A nanobody against a TRASH domain-containing protein from Lachnospiraceae

The surface this nanobody covered was a largely hydrophobic patch of helices, bordered by loops, on a TRASH domain-containing protein from Lachnospiraceae.

The target sequence: MKEAHCKHCGKRIYNDEIALNIKIFGKQVGYIRCYDCLSEFLGCKSDKLRKTSLFYKNTGCSIFQVKYTYEGEPNE

The starting nanobody: EVQLVESGGGTVQPGGSLRLSCEVSGTLSGLSIYGWDRQAPGKQRELVATILGGGLIIYADSVKGRFAISRDKDKNTVYLEMNNLKPEDTAVYYCDVREISRSFRTLKRSWGQGTQVTVSS

Numbering runs sequentially along each chain, not by an antibody scheme. Every structure and outcome here came from a model, so the effects are plausible predictions that no experiment has checked.

At the start, the binder's CDR2 lay against target K23, I24, L42 and their neighbors, while CDR3 covered target F25, F41 and the loop from Q28 to R33. Binder D61 formed a salt bridge with target K48. Each mutant was built from, and compared with, the best design so far.

1. The first mutant combined L52I and G53Q in CDR2, where the leucine had packed against target I24 and L42 and the glycine had grazed K23 and I24. It came out behind in the prediction. Isoleucine reached only I24, and binder G54 lost its backbone hydrogen bond to target K23. Either substitution could have disturbed the loop's fit.

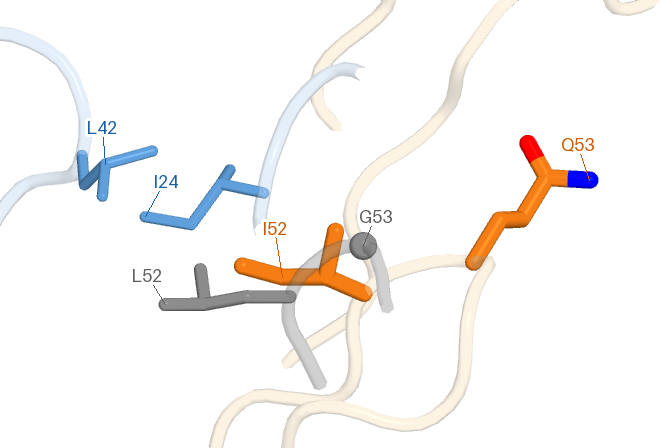
L52I and G53Q near target I24 and L42, with old side chains gray, new ones orange and target residues blue. Throughout, dashed lines are the polar contacts of just the one model drawn; the text follows the consensus of the predictions, so the two can differ.

2. Next, G53P was paired with F104G in CDR3. The phenylalanine had rested on target F25, Q28 and V29, its backbone hydrogen-bonded to R33. The predicted effect was negative. The model found no reliable placement for the binder, leaving the two substitutions' roles unresolved.

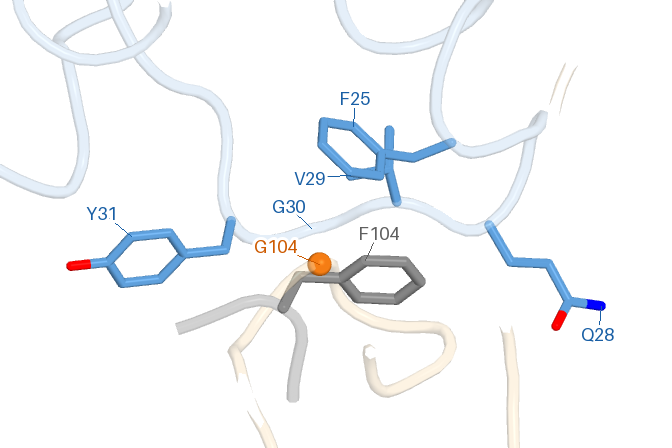
F104G beside target F25, Q28, V29, G30 and Y31.

3. G54K replaced the glycine whose backbone bonded to target K23. The prediction was essentially unchanged. Lysine only brushed K23, and binder L56 and I58 lost contact with target I24 and C44, respectively, at no evident cost.

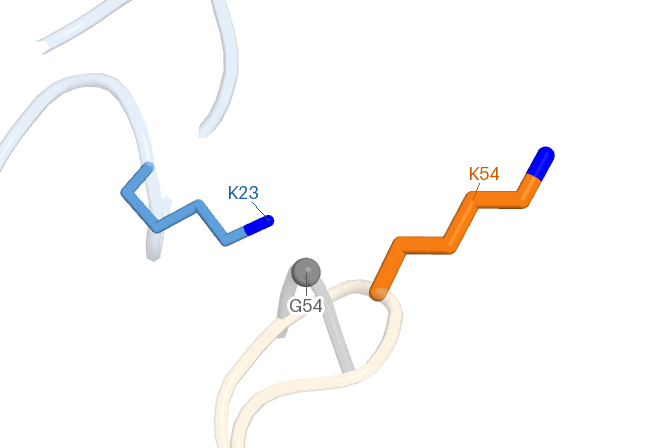
G54K beside target K23.

4. S103V and F104W changed a serine that skimmed target Y31 and the phenylalanine lying on F25. This mutant was expected to be a weaker binder. Valine packed on Y31, and tryptophan touched many residues and hydrogen-bonded to target N21, but binder R105 lost its hold on target Y31 and R33. The larger ring may have displaced its neighbor.

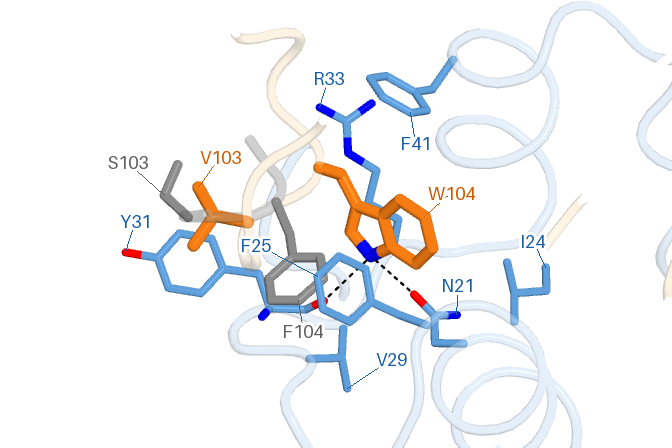
S103V and F104W among target N21, I24, F25, V29, Y31, R33 and F41.

5. F104D and R105Q replaced the ring on target F25 and the arginine that lay along Y31 and bonded through its backbone to R33. The predicted effect was strongly negative, and no dependable complex emerged. Aspartate would be costly to bury on a hydrophobic surface, though the glutamine may also have contributed.

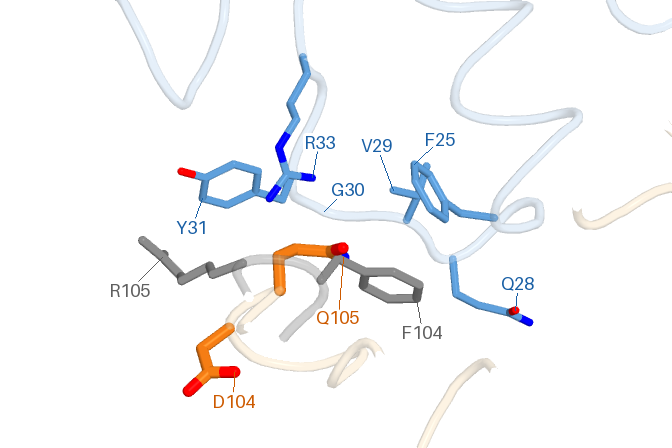
F104D and R105Q near target F25, Q28, V29, Y31 and R33.

6. L52K, G54Y and F104R altered the binder's contacts with target I24 and L42, with K23, and with F25, respectively. The mutant came out far behind in the prediction, and its position was uncertain. Two positive charges in place of hydrophobic side chains were a plausible cause.

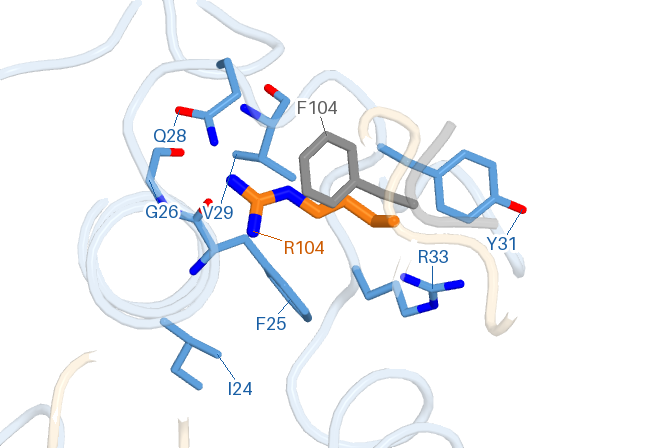
F104R, laid onto the earlier design's pose, near target I24, F25, V29, Y31 and R33.

7. G53P and G54K together replaced the two glycines beside target K23 and I24. The pair came out ahead in the prediction and was carried forward. Lysine now packed on target I24, F25 and G26, with a backbone-to-backbone hydrogen bond to I24. Since G54K alone had been neutral, proline probably shaped the loop to present it differently.

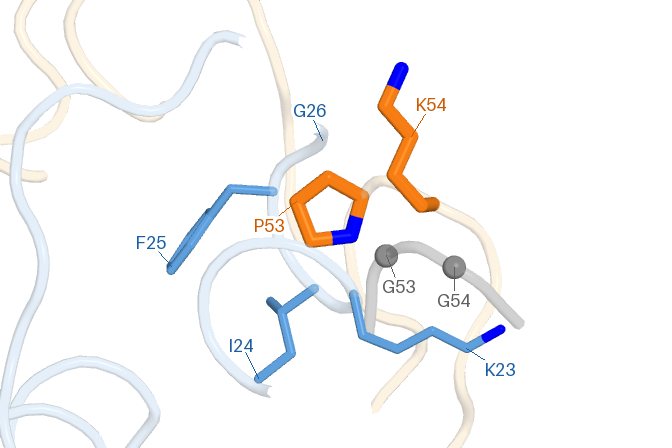
G53P and G54K beside target K23, I24, F25 and G26.

8. P53L exchanged that proline, which lightly touched target I24 and F25. Here the predicted effect was negative. Leucine packed on F25, but binder K54 lost its bond and packing with I24. Proline's restriction of the backbone seemed to matter more than extra hydrophobic contact.

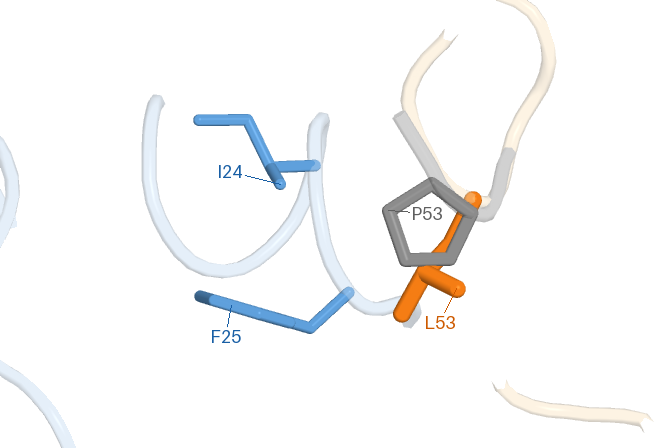
P53L beside target I24 and F25.

9. L52F enlarged the side chain resting on target I24 and L42. The mutant was expected to be a stronger binder and became the best design so far. The ring kept both contacts and added target C44, probably filling this hydrophobic site more fully. Binder K54 lost its bond to I24 here too, so that bond was apparently dispensable.

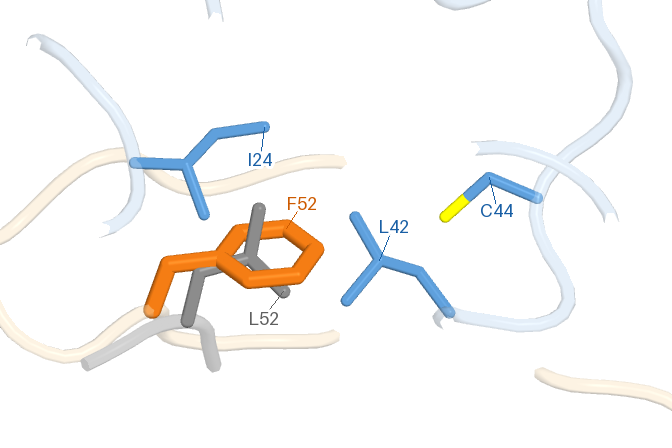
L52F among target I24, L42 and C44.

10. F104G and L107I changed the CDR3 residues lying on target F25 and F41, respectively. The design fell far behind in the prediction, with no trustworthy binding geometry. Losing a whole ring seemed a likelier cause than exchanging leucine for its isomer.

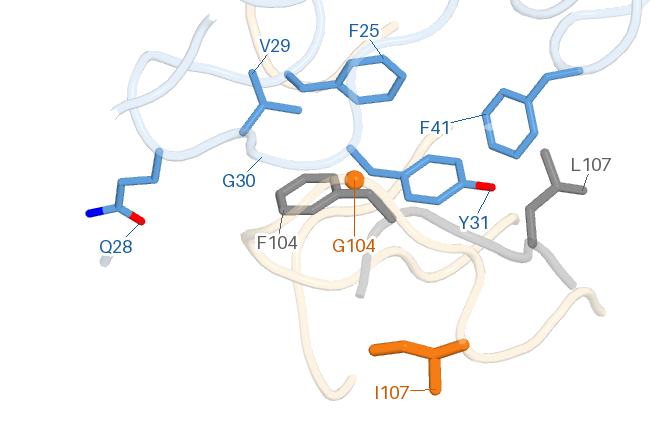
F104G and L107I near target F25, Q28, V29, Y31 and F41.

11. P53M and I58E replaced the proline skimming target I24 and an isoleucine that by now leaned on target K48. A weaker binder was expected. Methionine packed on I24 and F25, and glutamate hydrogen-bonded to target T52, while binder L47 and I100 lost contact with target G43 and F25. Removing proline may again have loosened the loop, although the new charge could share responsibility.

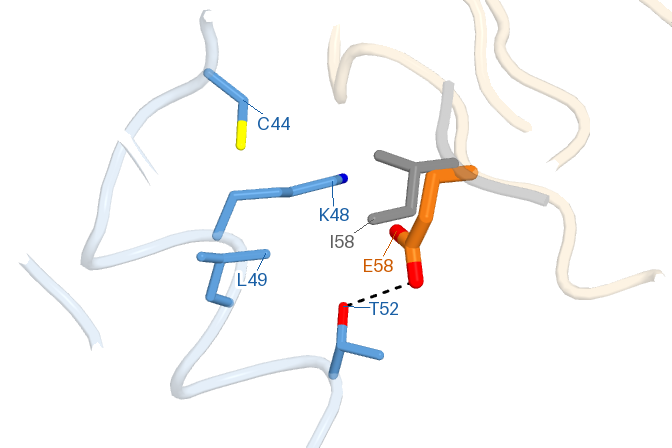
I58E near target C44, K48, L49 and T52.

12. F104G, on its own, removed the ring from target F25, Q28 and V29. The predicted effect was large and negative, and the binder could not be placed with confidence. This isolated position 104 as a likely anchor, though glycine's flexibility may have added to the damage.

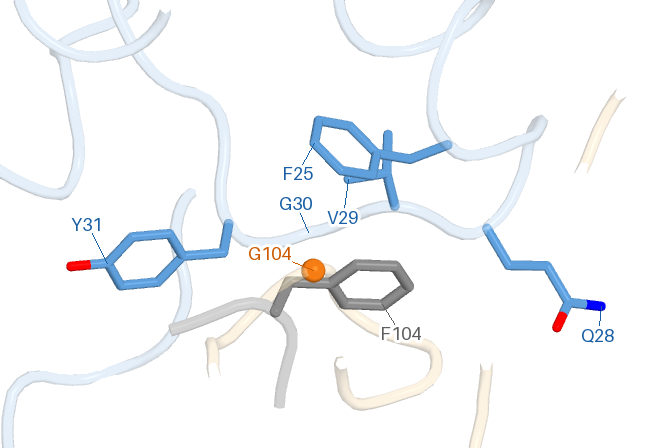
F104G next to target F25, Q28, V29, G30 and Y31.

13. R98K, F104G and L107A changed the arginine bonded to the backbone of target L42, the ring on F25 and the leucine on F41. This mutant was expected to be a much weaker binder. Lysine hardly reached L42, glycine kept only the backbone bond to R33, and alanine still touched F41. The missing ring alone could have accounted for the result.

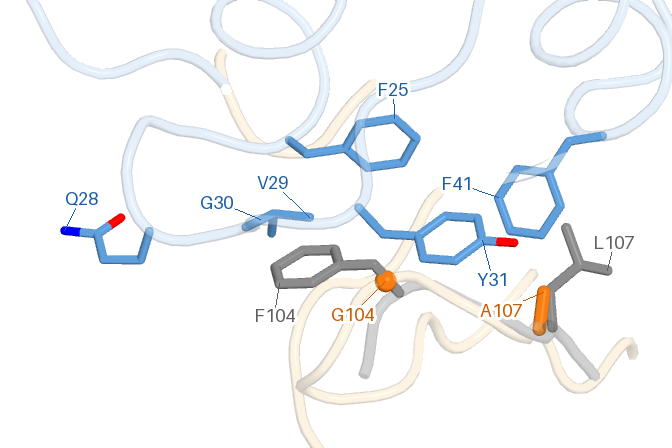
F104G and L107A near target F25, Q28, V29, Y31 and F41.

14. L31F, at a CDR1 residue grazing target F25, accompanied F52L and K54G, at residues covering target I24, L42 and C44, and F25 and G26, respectively. The combination came out far behind in the prediction. The new ring packed on F25, but position 52 lost C44 and glycine only brushed I24. Undoing earlier gains probably outweighed the added packing.

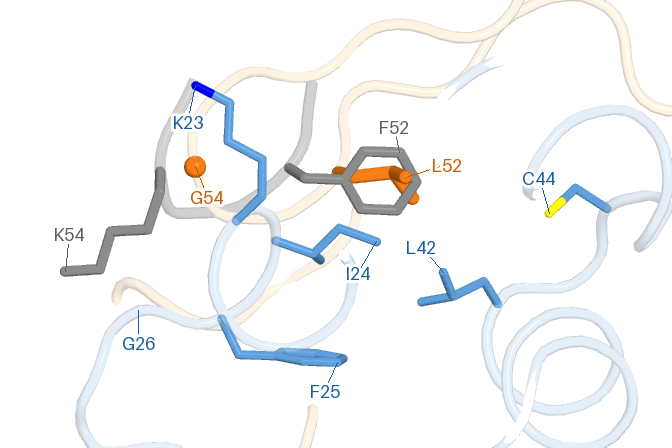
F52L and K54G near target K23, I24, F25, G26, L42 and C44.

15. L107A shortened the side chain on target F41. The predicted effect was neutral, and the substitution was not kept. Alanine still met F41, suggesting that leucine's extra length contributed little.

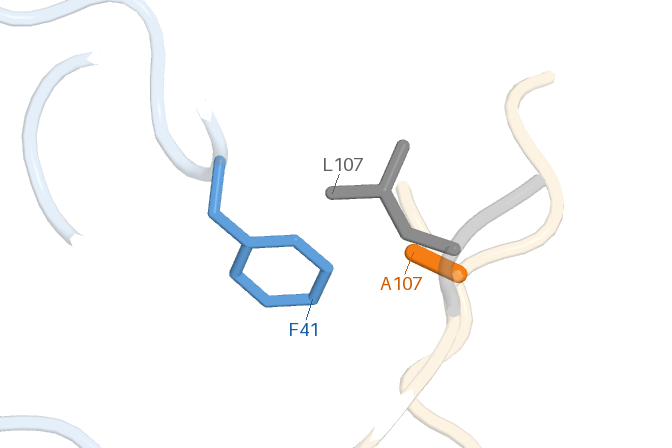
L107A beside target F41.

16. L56Q, T106E and L107V replaced a leucine nestled among target I24, T52 and Y56, a threonine grazing F41, and the leucine on F41. The predicted effect was strongly negative, with no convincing arrangement of the complex. As position 107 had tolerated shortening, the polar and charged newcomers beside hydrophobic surfaces were the likelier causes.

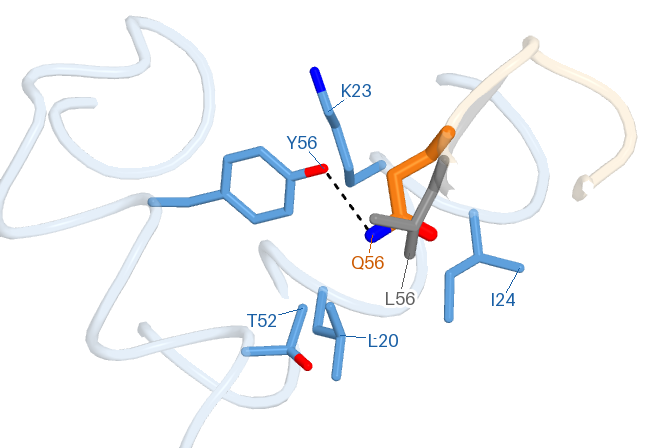
L56Q among target L20, K23, I24, T52 and Y56.

17. I58L, I100V and T106S were conservative substitutions at residues touching target K48, F25 and, faintly, F41. Together they came out ahead in the prediction, and all three were retained. Leucine packed on target T52, valine met both F25 and F41, and binder K54 regained its backbone bond to target I24. The loops may have settled more snugly, but no single substitution could be credited.

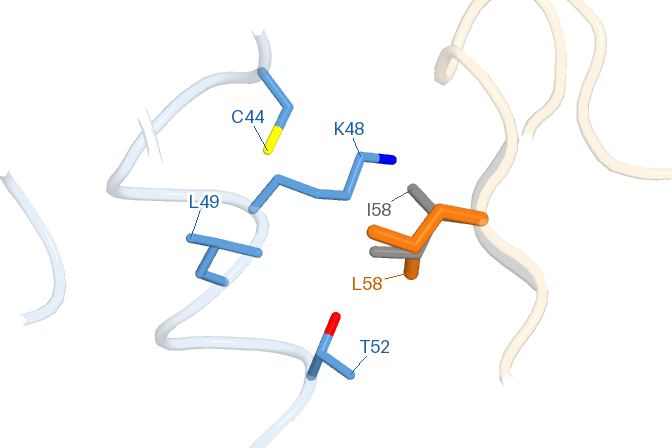
I58L near target C44, K48, L49 and T52.

18. G30S, at a CDR1 position without lasting target contact, was combined with F104G at the ring on target F25. A much weaker binder was expected. Serine made no lasting contact either, while binder R105 lost its bond to target R33 and binder L107 left F41. Binder I33 picked up target F25 and F41, apparently without making up for the ring.

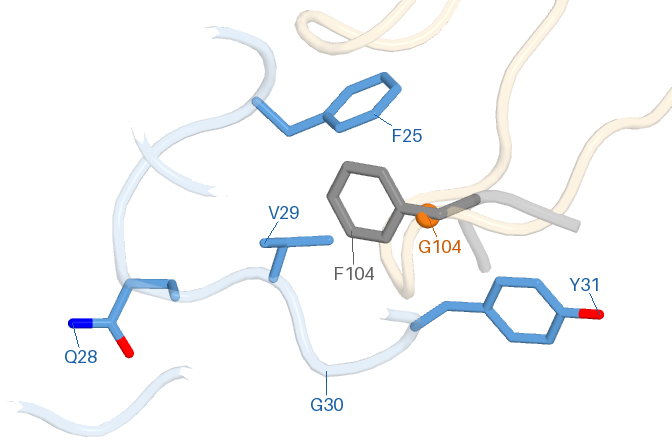
F104G near target F25, Q28, V29, G30 and Y31.

19. L58Y, F104L and L107M changed the residues on target T52, F25 and F41, respectively. This mutant came out behind in the prediction. Tyrosine packed on target C44, K48, L49 and T52, hydrogen-bonding to the last, and methionine kept F41. Leucine held F25 but missed Q28 and V29, and binder R105 lost its bond to target R33. Poorer coverage of that loop may have outweighed the tyrosine's gains.

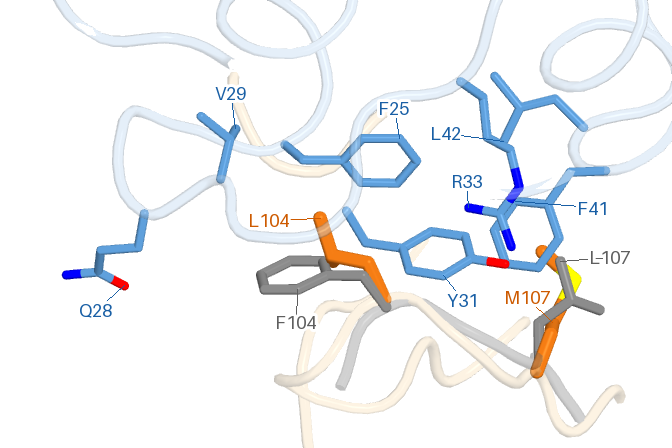
F104L and L107M near target F25, Q28, V29, Y31, R33, F41 and L42.

The best design overall was mutant 17, carrying L52F, G53P, G54K, I58L, I100V and T106S. It came out far ahead of the start in the prediction, with a confidently modelled interface.

Its sequence: EVQLVESGGGTVQPGGSLRLSCEVSGTLSGLSIYGWDRQAPGKQRELVATIFPKGLILYADSVKGRFAISRDKDKNTVYLEMNNLKPEDTAVYYCDVREVSRSFRSLKRSWGQGTQVTVSS

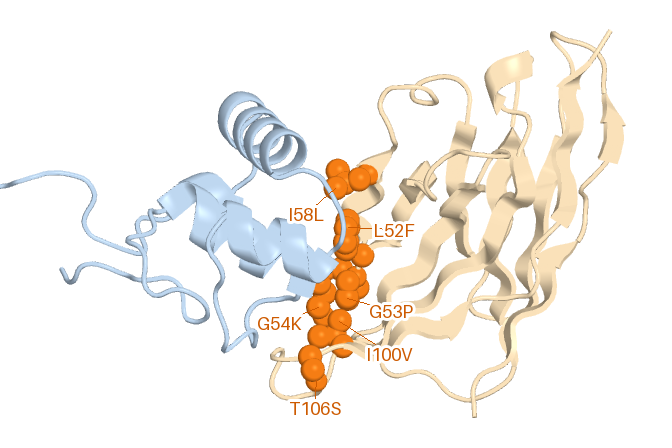
The whole final complex, with the target pale blue, the binder pale orange and side chains that differ from the start as orange spheres.

So what did this target want? The predictions favored phenylalanine at binder position 104, covering target F25, Q28 and V29, and another at 52, over target I24 and L42. They favored proline at 53 together with lysine at 54. The best design also had aliphatic side chains at 56, 58 and 100, while 107 accepted leucine or alanine. Its polar contacts included binder R98 to the backbone of target L42, the binder's 104 and 105 backbones to target R33, and binder Y59 and D61 to target K48.

The predictions argued against removing the ring at 104, and every mutant with another residue there fell behind. They also disfavored giving up the proline and, less certainly, placing charged or polar groups at the hydrophobic contacts made by positions 52, 56 and 104. Added contacts were not enough when the mutant also lost its existing hold on the target.